Side-chain replacements in a minibinder against an Exiguobacterium general stress protein

The binder covers a largely hydrophobic stretch of β-sheet, its acidic bordering loops and part of the N-terminal helix of the target, the general stress protein FMN-binding split barrel domain-containing protein from Exiguobacterium.

Target sequence: MTRTEHLEATRILQHLFNASSFVGIDFGSGPNHHLLYFKRDGNESWLSIEGPWYVHSSGPSFNEDEQLHHLVGLRRERVRSVRLTEDNPNLELTFESGSVLFVNGYHEQYESWQAGDARPLGGEHFLLVAMPQGDLAVFAEDDV

Starting 64-residue binder: VRARLRDLFRGSPLIRIDDDGTRTYEPRDRNALLTITPDGVAVVTNLDDPDDVEVIEMPFRLFR

The predicted pose of the binder on its target:
């Protein structure tokens, strides 16, 4: 992924998530398949997690068996920043508390995550898909 | 049209990368092949009817 492409994808992700509140989760059929909802001033964005994810909290005790509890614990927090890593399209959402949701963006064969805005009739304005092999598919109707 | 892009990639494992960088995906719930060239041309081939080929004219870009 070129520097220009990475910058464009990062700007779209910032548009979707910065200053948005994490408001809900639909749990999927798999251990990693979760759909997260974010809201900001009448706008809605979503993150579909299809692969491994991790919540890093600033607490002194961290337990992997409590990962879903940590994720739910982020509810109502605002996203302070979003980062797309350069080597692979890993996604990092840093919340105002300092907690970080990390979503792995690399798998040999399967998509890892998708992100977009609310879906009025006629589809999304923005859609990003972490494709297999570290590829990123980007749909953008408008510039951000 | 654009809403279907997310559905097309969901559960669609990569099965082949050709020497030219063309990637082939197999959507498990659609009985089809999705092929994406290095230039971003996407083609869906129906596995039940190999003459049924759809070129996807989508305004998406593939960042590698």
């Amino acid at each position: 992924m070129t520097r220009t492409e990475h910058l464009e994808a990062t700007r779209i992700l910032q548009h979707l998530f910065n200053a948005s509140s994490f408001v809900g989760i639909d749990f999927g059929s798999g251990p990693n398949h979760h759909l997260l909802y974010f809201k900001r001033d009448g706008n809605e964005s979503w993150l579909s997690i299809e692969g491994p994810w991790y919540v890093h909290s600033s607490g002194p005790s961290f337990n992997e068996d409590e990962q879903l509890h940590h994720l739910v614990g982020l509810r109502r927090e605002r996203v302070r920043s979003v980062r797309l890593t350069e080597d692979n399209p890993n996604l990092e959402l840093t919340f105002e508390s300092g907690s970080v949701l990390f979503v792995n963006g690399y798998h040999e064969q399967y998509e890892s995550w998708q992100a977009g805005d609310a879906r009025p009739l006629g589809g999304e304005h923005f859609l990003l898909v972490a494709m297999p092999q570290g590829d990123l598919a980007v749909f953008a109707e408008d510039d951000v | 049209v654009r809403a279907r892009l997310r559905d097309l990639f969901r559960g669609s494992p990569l099965i082949r990368i050709d020497d030219d960088g063309t990637r082939t995906y197999e959507p498990r719930d659609r009985n089809a092949l999705l092929t994406i060239t290095p230039d971003g041309v996407a083609v869906v081939t129906n596995l039940d009817d190999p003459d049924d080929v759809e070129v996807i004219e989508m305004p998406f870009r593939l960042f590698r």

All structures and effects described here come from computation, not from experiment. Each mutant is made from and compared with the working design, initially the starting binder, and replacements always refer to the binder.

In L14M+F60W, the binder gives up Leu14, a loop residue against target Pro132 and Gln133, and Phe60, which lies in its C-terminal strand over target Ala137 and Phe139. The pair is predicted to impair binding and is dropped. Methionine keeps the leucine's contacts and tryptophan adds target Leu127 and Val138, while binder Leu62 leaves target Asp135. These changes offer no clear explanation.

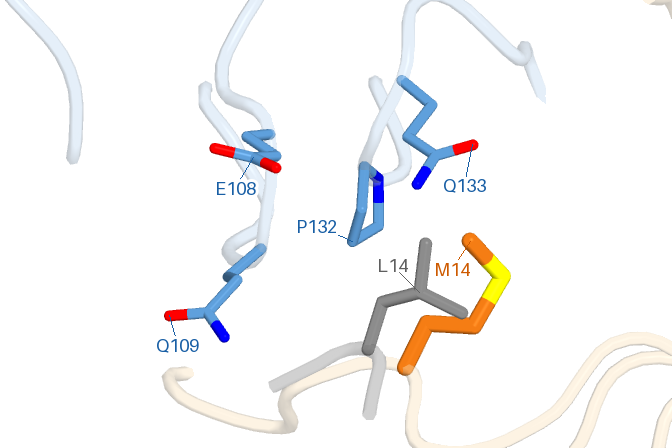
L14M beside target Gln109, Pro132 and Gln133, with the old side chain gray, the new one orange and target residues blue. Dashes in these pictures mark polar contacts in a single prediction; the discussion ignores those that don't recur across predictions.

R2F+R6H+F63D alters two helical arginines, Arg2 on target Phe139 and Arg6 on target Trp46, Gln114 and Glu124, along with the strand residue Phe63, which nestles among target Met1, Glu5, Ala9, Leu136 and Val138. Binding is predicted to be impaired, and the mutant is discarded. It cannot be placed reliably on the target. A carboxylate in a mostly nonpolar pocket may contribute, although its effect is not isolated.

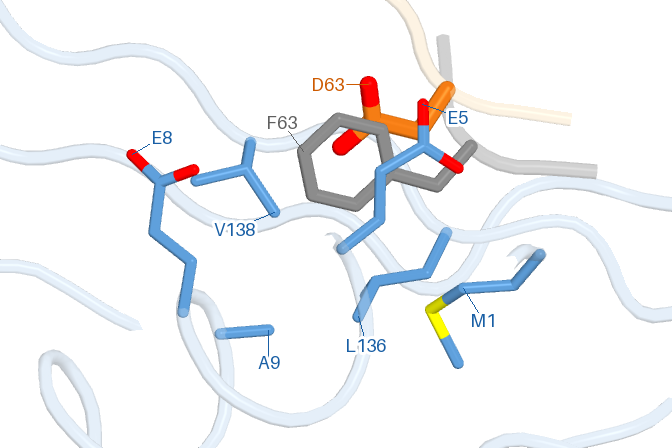
F63D with target Met1, Glu5, Ala9, Leu136 and Val138.

R6F+F60W replaces Arg6, which forms a salt bridge with target Glu124, and Phe60, over target Ala137 and Phe139. Predicted binding is essentially unchanged, so the working design stays. The new Phe6 rests against target Trp46, Gln114 and Pro120, and Trp60 keeps its predecessor's partners. Added packing may offset the lost salt bridge.

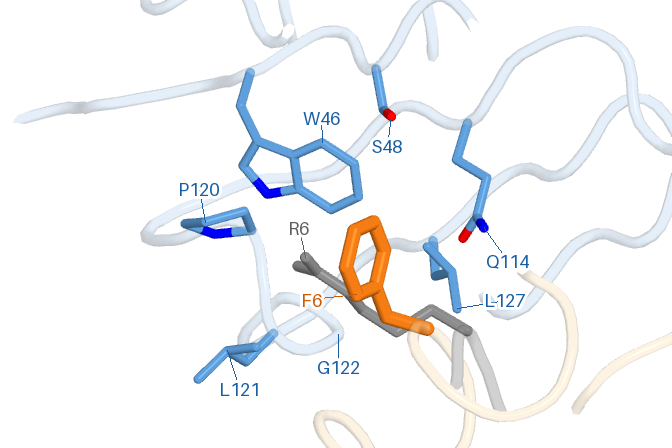
R6F near target Trp46, Gln114 and Pro120.

L14V+F63H changes Leu14, beside target Pro132 and Gln133, and Phe63, in the pocket between the target's helix and sheet. This is predicted to impair binding and is not kept. Valine preserves the loop contacts. Histidine hydrogen-bonds to target Glu5 but misses Ala9, suggesting that a polar bond may not repay lost hydrophobic packing.

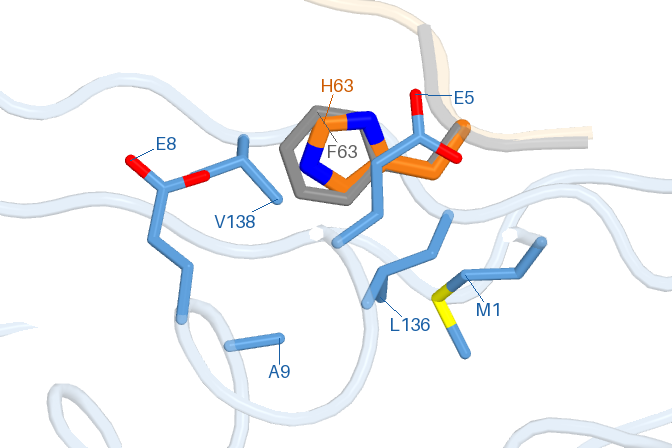
F63H among target Glu5, Ala9, Leu136 and Val138.

The binder's helical Phe9 covers target Val129 and Met131, and its loop residue Pro13 meets target Gln109 and Tyr110. Replacing them in F9R+P13L is predicted to impair binding, so both stay. Leucine retains the proline's partners, while arginine pairs with target Glu111 but loses Met131. Binder Arg10 and Gly11 also lose their bonds to target Glu50 and Glu111, which may reflect a disturbed loop.

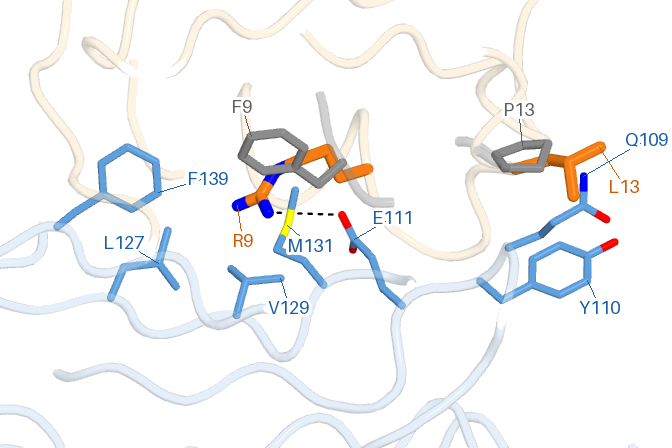
F9R+P13L with target Gln109, Tyr110, Glu111, Val129 and Met131.

R2N+L62V shortens Arg2, on target Phe139, and the strand residue Leu62, on target Asp135 and Ala137. The mutant is predicted to improve binding and becomes the working design. Asn2 only grazes target Gly122, and Val62 retains target Asp135. Binder Val1 and Leu5 now reach target Phe139, so removing bulk may let the helix settle onto the sheet, though neither replacement is tested alone.

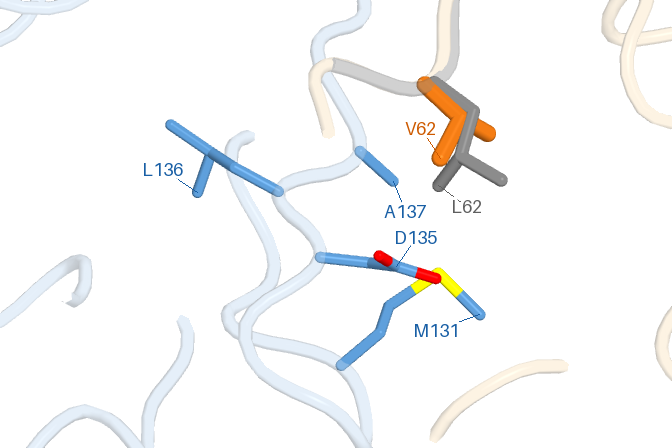
L62V near target Met131, Asp135 and Ala137.

Y25F+F60V removes the hydroxyl of Tyr25, a second-strand residue against target Met131 and Pro132, and the ring of Phe60, now touching only target Phe139. Binding is predicted to improve, and both replacements are carried forward. Phe25 keeps the same partners, Val60 meets target Ala137 and Phe139, and binder Asn2 gains hydrogen bonds to target Asp117 and Glu124. A less polar ring may suit its nonpolar neighbours, and valine may favor the strand conformation.

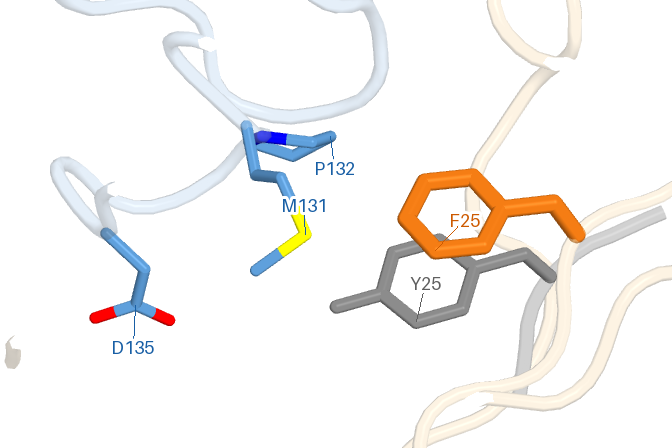
Y25F beside target Met131, Pro132 and Asp135.

N2Y+R23L+V62Y replaces Asn2, hydrogen-bonded to target Asp117, Glu124 and Phe126; the second-strand Arg23, paired with target Asp135; and Val62, now against target Met131. The combination is predicted to impair binding severely and is rejected. Tyr2 lies along target residues 124 to 127 without the asparagine's bonds, Leu23 scarcely reaches the target, and Tyr62 bonds to target Asp135. The new contacts apparently cannot replace the lost polar ones.

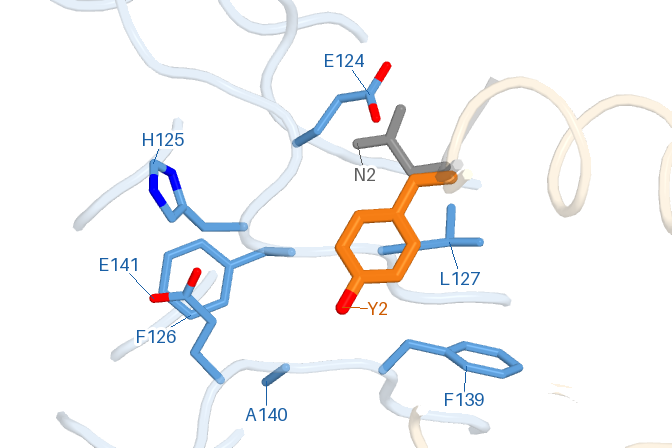
N2Y with target Glu124, His125, Phe126, Leu127 and Phe139.

I15K+R30E+R61K alters Ile15 in the first strand and Arg30 in a loop, neither in lasting contact with the target, and Arg61, which forms a salt bridge with target Glu8 and a backbone bond with target Val138. Together they are predicted to improve binding, and all enter the working design. Lys61 keeps both interactions and the other two remain off the interface, so the contacts do not explain the gain.

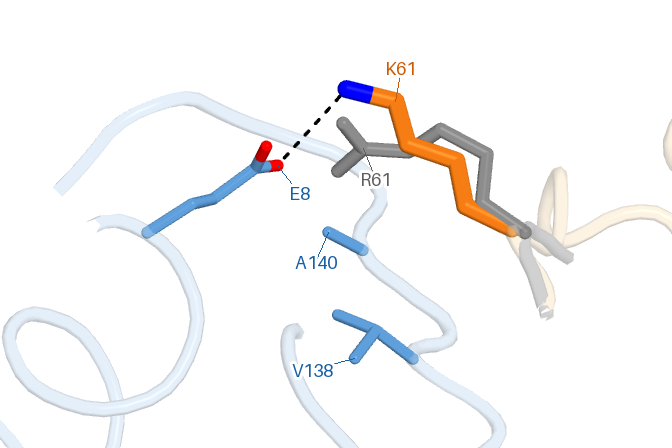
R61K near target Glu8, Val138 and Ala140.

F25L+F63M removes the rings of Phe25, on target Met131 and Pro132, and Phe63, in its pocket. The prediction is impaired binding, and both rings are retained. Leu25 only brushes its partners and Met63 falls short of target Ala9, consistent with poorer filling at either site.

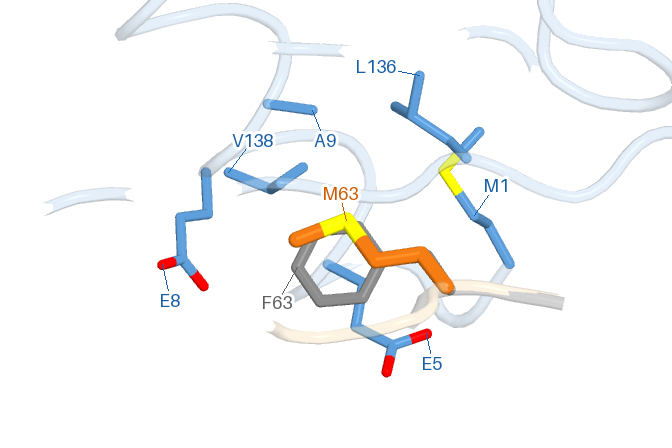
F63M among target Met1, Glu5, Ala9 and Val138.

V1M+V62L enlarges the terminal Val1, whose backbone bonds to target Glu124, and Val62, on target Met131. With predicted binding about level, the working design stands. The backbone bond persists, as it needs no particular side chain, and Leu62 adds target Ala137 without evident benefit.

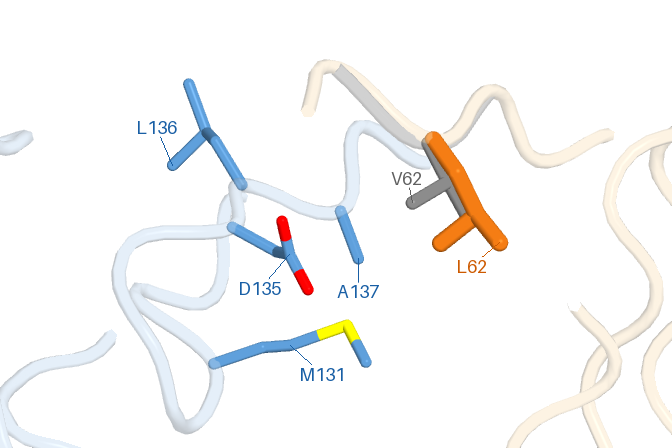
V62L beside target Met131 and Ala137.

R10N+F63N puts asparagine in place of the loop residue Arg10, bonded to target His33 and Glu50, and the pocket residue Phe63. It is predicted to impair binding greatly and is set aside. Both asparagines make only glancing contact, and binder Phe9 and Val62 lose target Met131. Giving up a salt bridge and a hydrophobic anchor together probably loosens the wider interface.

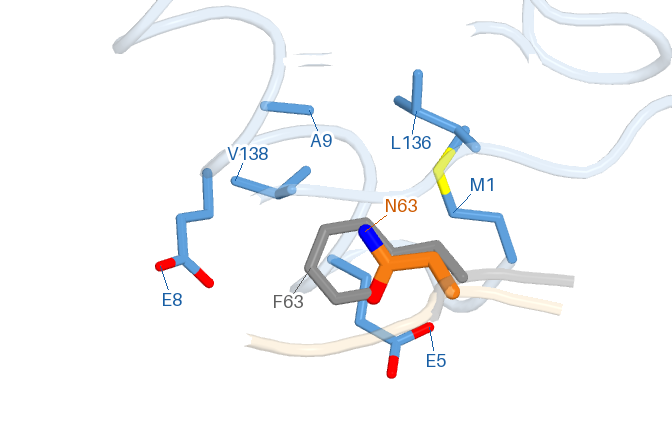
F63N with target Glu5, Leu136 and Val138.

N2R+K61R+V62I changes Asn2, bonded to target Asp117, Glu124 and Phe126; Lys61, paired with target Glu8; and Val62, on target Met131. Binding is predicted to be strongly impaired, and none is adopted. Arg61 and Ile62 preserve the existing contacts, but Arg2 bonds only to the backbone of target Glu124, and binder Val1 loses its bond there. The disrupted network is the likeliest cause.

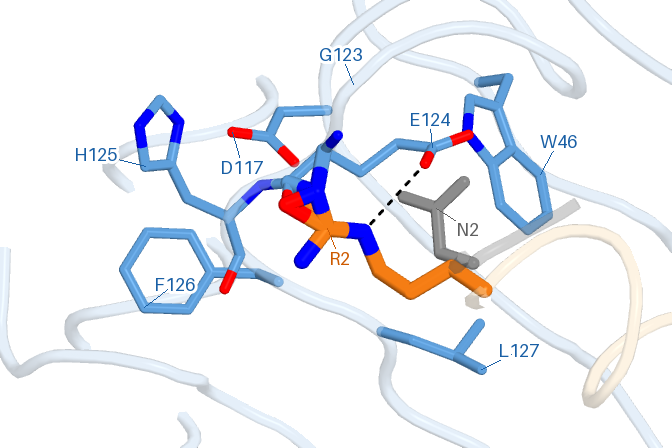
N2R near target Asp117, Glu124, His125 and Phe126.

F9Y+R64V modifies Phe9, over target Val129, Met131 and Phe139, and the terminal Arg64, whose backbone pairs with target Met1. These replacements are predicted to impair binding sharply and are discarded. No dependable arrangement of the complex emerges, so a penalty for burying the tyrosine hydroxyl remains conjecture.

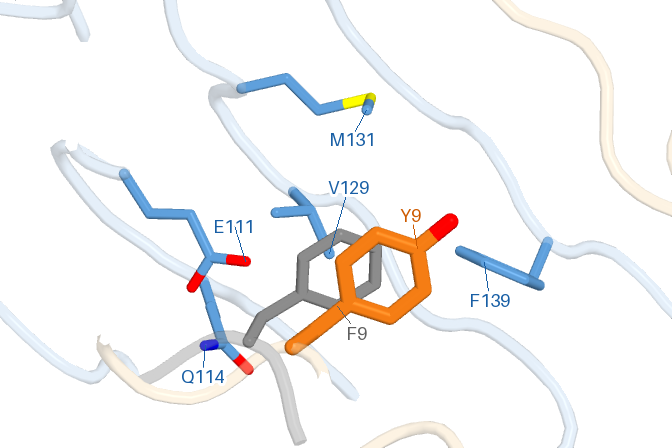
F9Y with target Val129, Met131 and Phe139.

P13M+R23K exchanges Pro13, against target Gln109 and Tyr110, and Arg23, which leans on target Met131 while pairing with Asp135. A large impairment of binding is predicted, leaving the working design as it is. Met13 keeps the proline's partners, and Lys23 keeps the salt bridge but trades target Met131 for Gln133. Binder Met58 and Val62 lose target Phe126 and Met131, respectively. A more flexible loop or poorer coverage of target Met131 could be responsible.

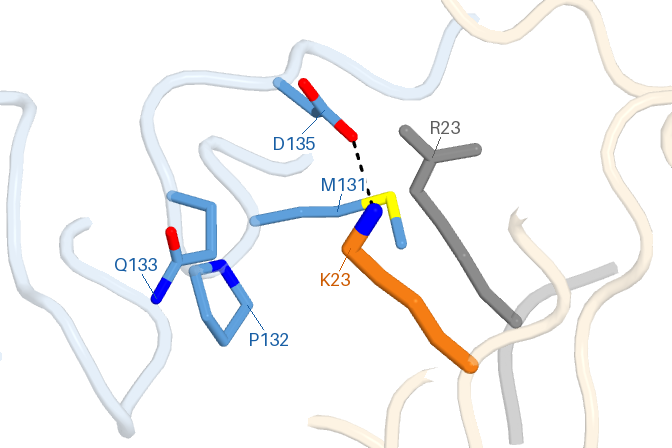
R23K beside target Met131, Gln133 and Asp135.

V62F+F63M replaces the strand neighbours Val62, on target Met131, and Phe63, in the pocket. The mutant is predicted to impair binding markedly and is dropped. Phe62 adds target Ala137, but Met63 again misses target Ala9 and binder Arg23 leaves target Met131. A ring at position 62 seemingly cannot stand in for one at 63.

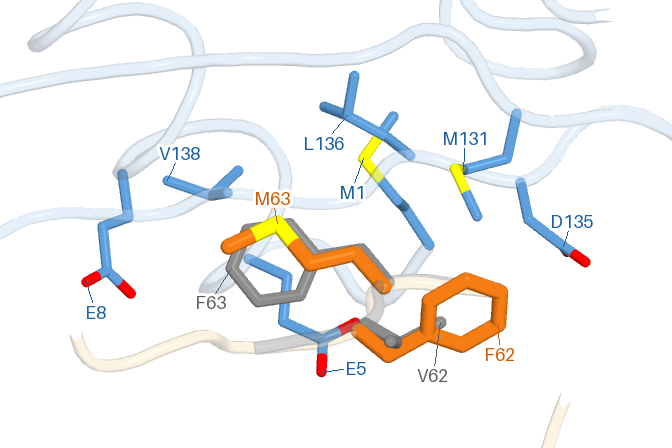
V62F+F63M with target Glu5, Met131, Leu136 and Val138.

F9M+P13K+F63L replaces Phe9 on the target's hydrophobic sheet, Pro13 against target Gln109 and Tyr110, and Phe63 in the pocket. It is predicted to impair binding heavily and is not adopted. Met9 and Lys13 keep the same partners, whereas Leu63 loses target Glu8 and Ala9. An underfilled pocket plausibly contributes, perhaps along with greater flexibility at the other two sites.

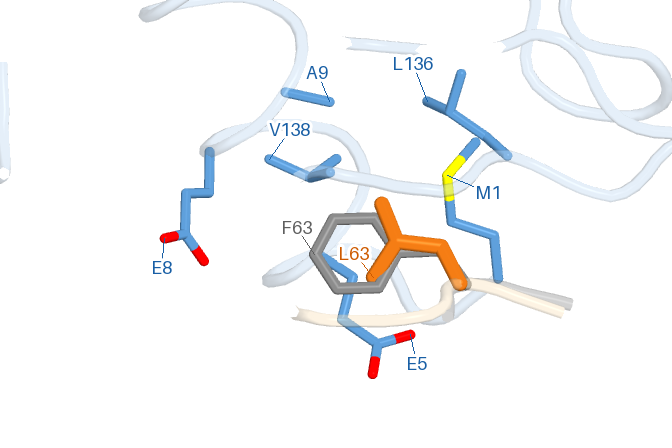
F63L among target Glu8, Ala9, Leu136 and Val138.

The best design overall carries R2N+I15K+Y25F+R30E+F60V+R61K+L62V. Together these are predicted to improve binding greatly over the starting binder, and the interface is modelled with confidence.

Final sequence: VNARLRDLFRGSPLKRIDDDGTRTFEPRDENALLTITPDGVAVVTNLDDPDDVEVIEMPVKVFR

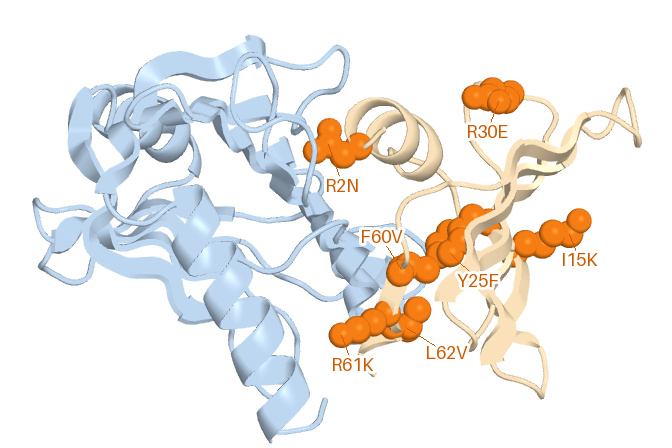
The final complex, with the target pale blue, the binder pale orange and side chains that differ from the start as orange spheres.

The predictions favor a binder whose C-terminal segment pairs its backbone with target Leu136, Val138 and Ala140 and sets Phe63 into the pocket beside target Ala9. Binder Leu5, Phe9 and Phe25 should supply nonpolar cover for the patch around target Met131 and Phe139, with compact side chains at 60 and 62, although leucine appears tolerated at 62. At the rim, the favored binder has Asn2 hydrogen-bonding around target Asp117, Pro13 against target Tyr110, and Arg10, Arg23 and Lys61 facing target Glu50, Asp135 and Glu8, respectively.

Because replacements always come in groups, these preferences are inferences. With that caution, the predictions disfavor smaller or polar side chains at binder position 63, departures from phenylalanine at 9 or proline at 13, bulky residues at 2, and loss of the arginine at 23.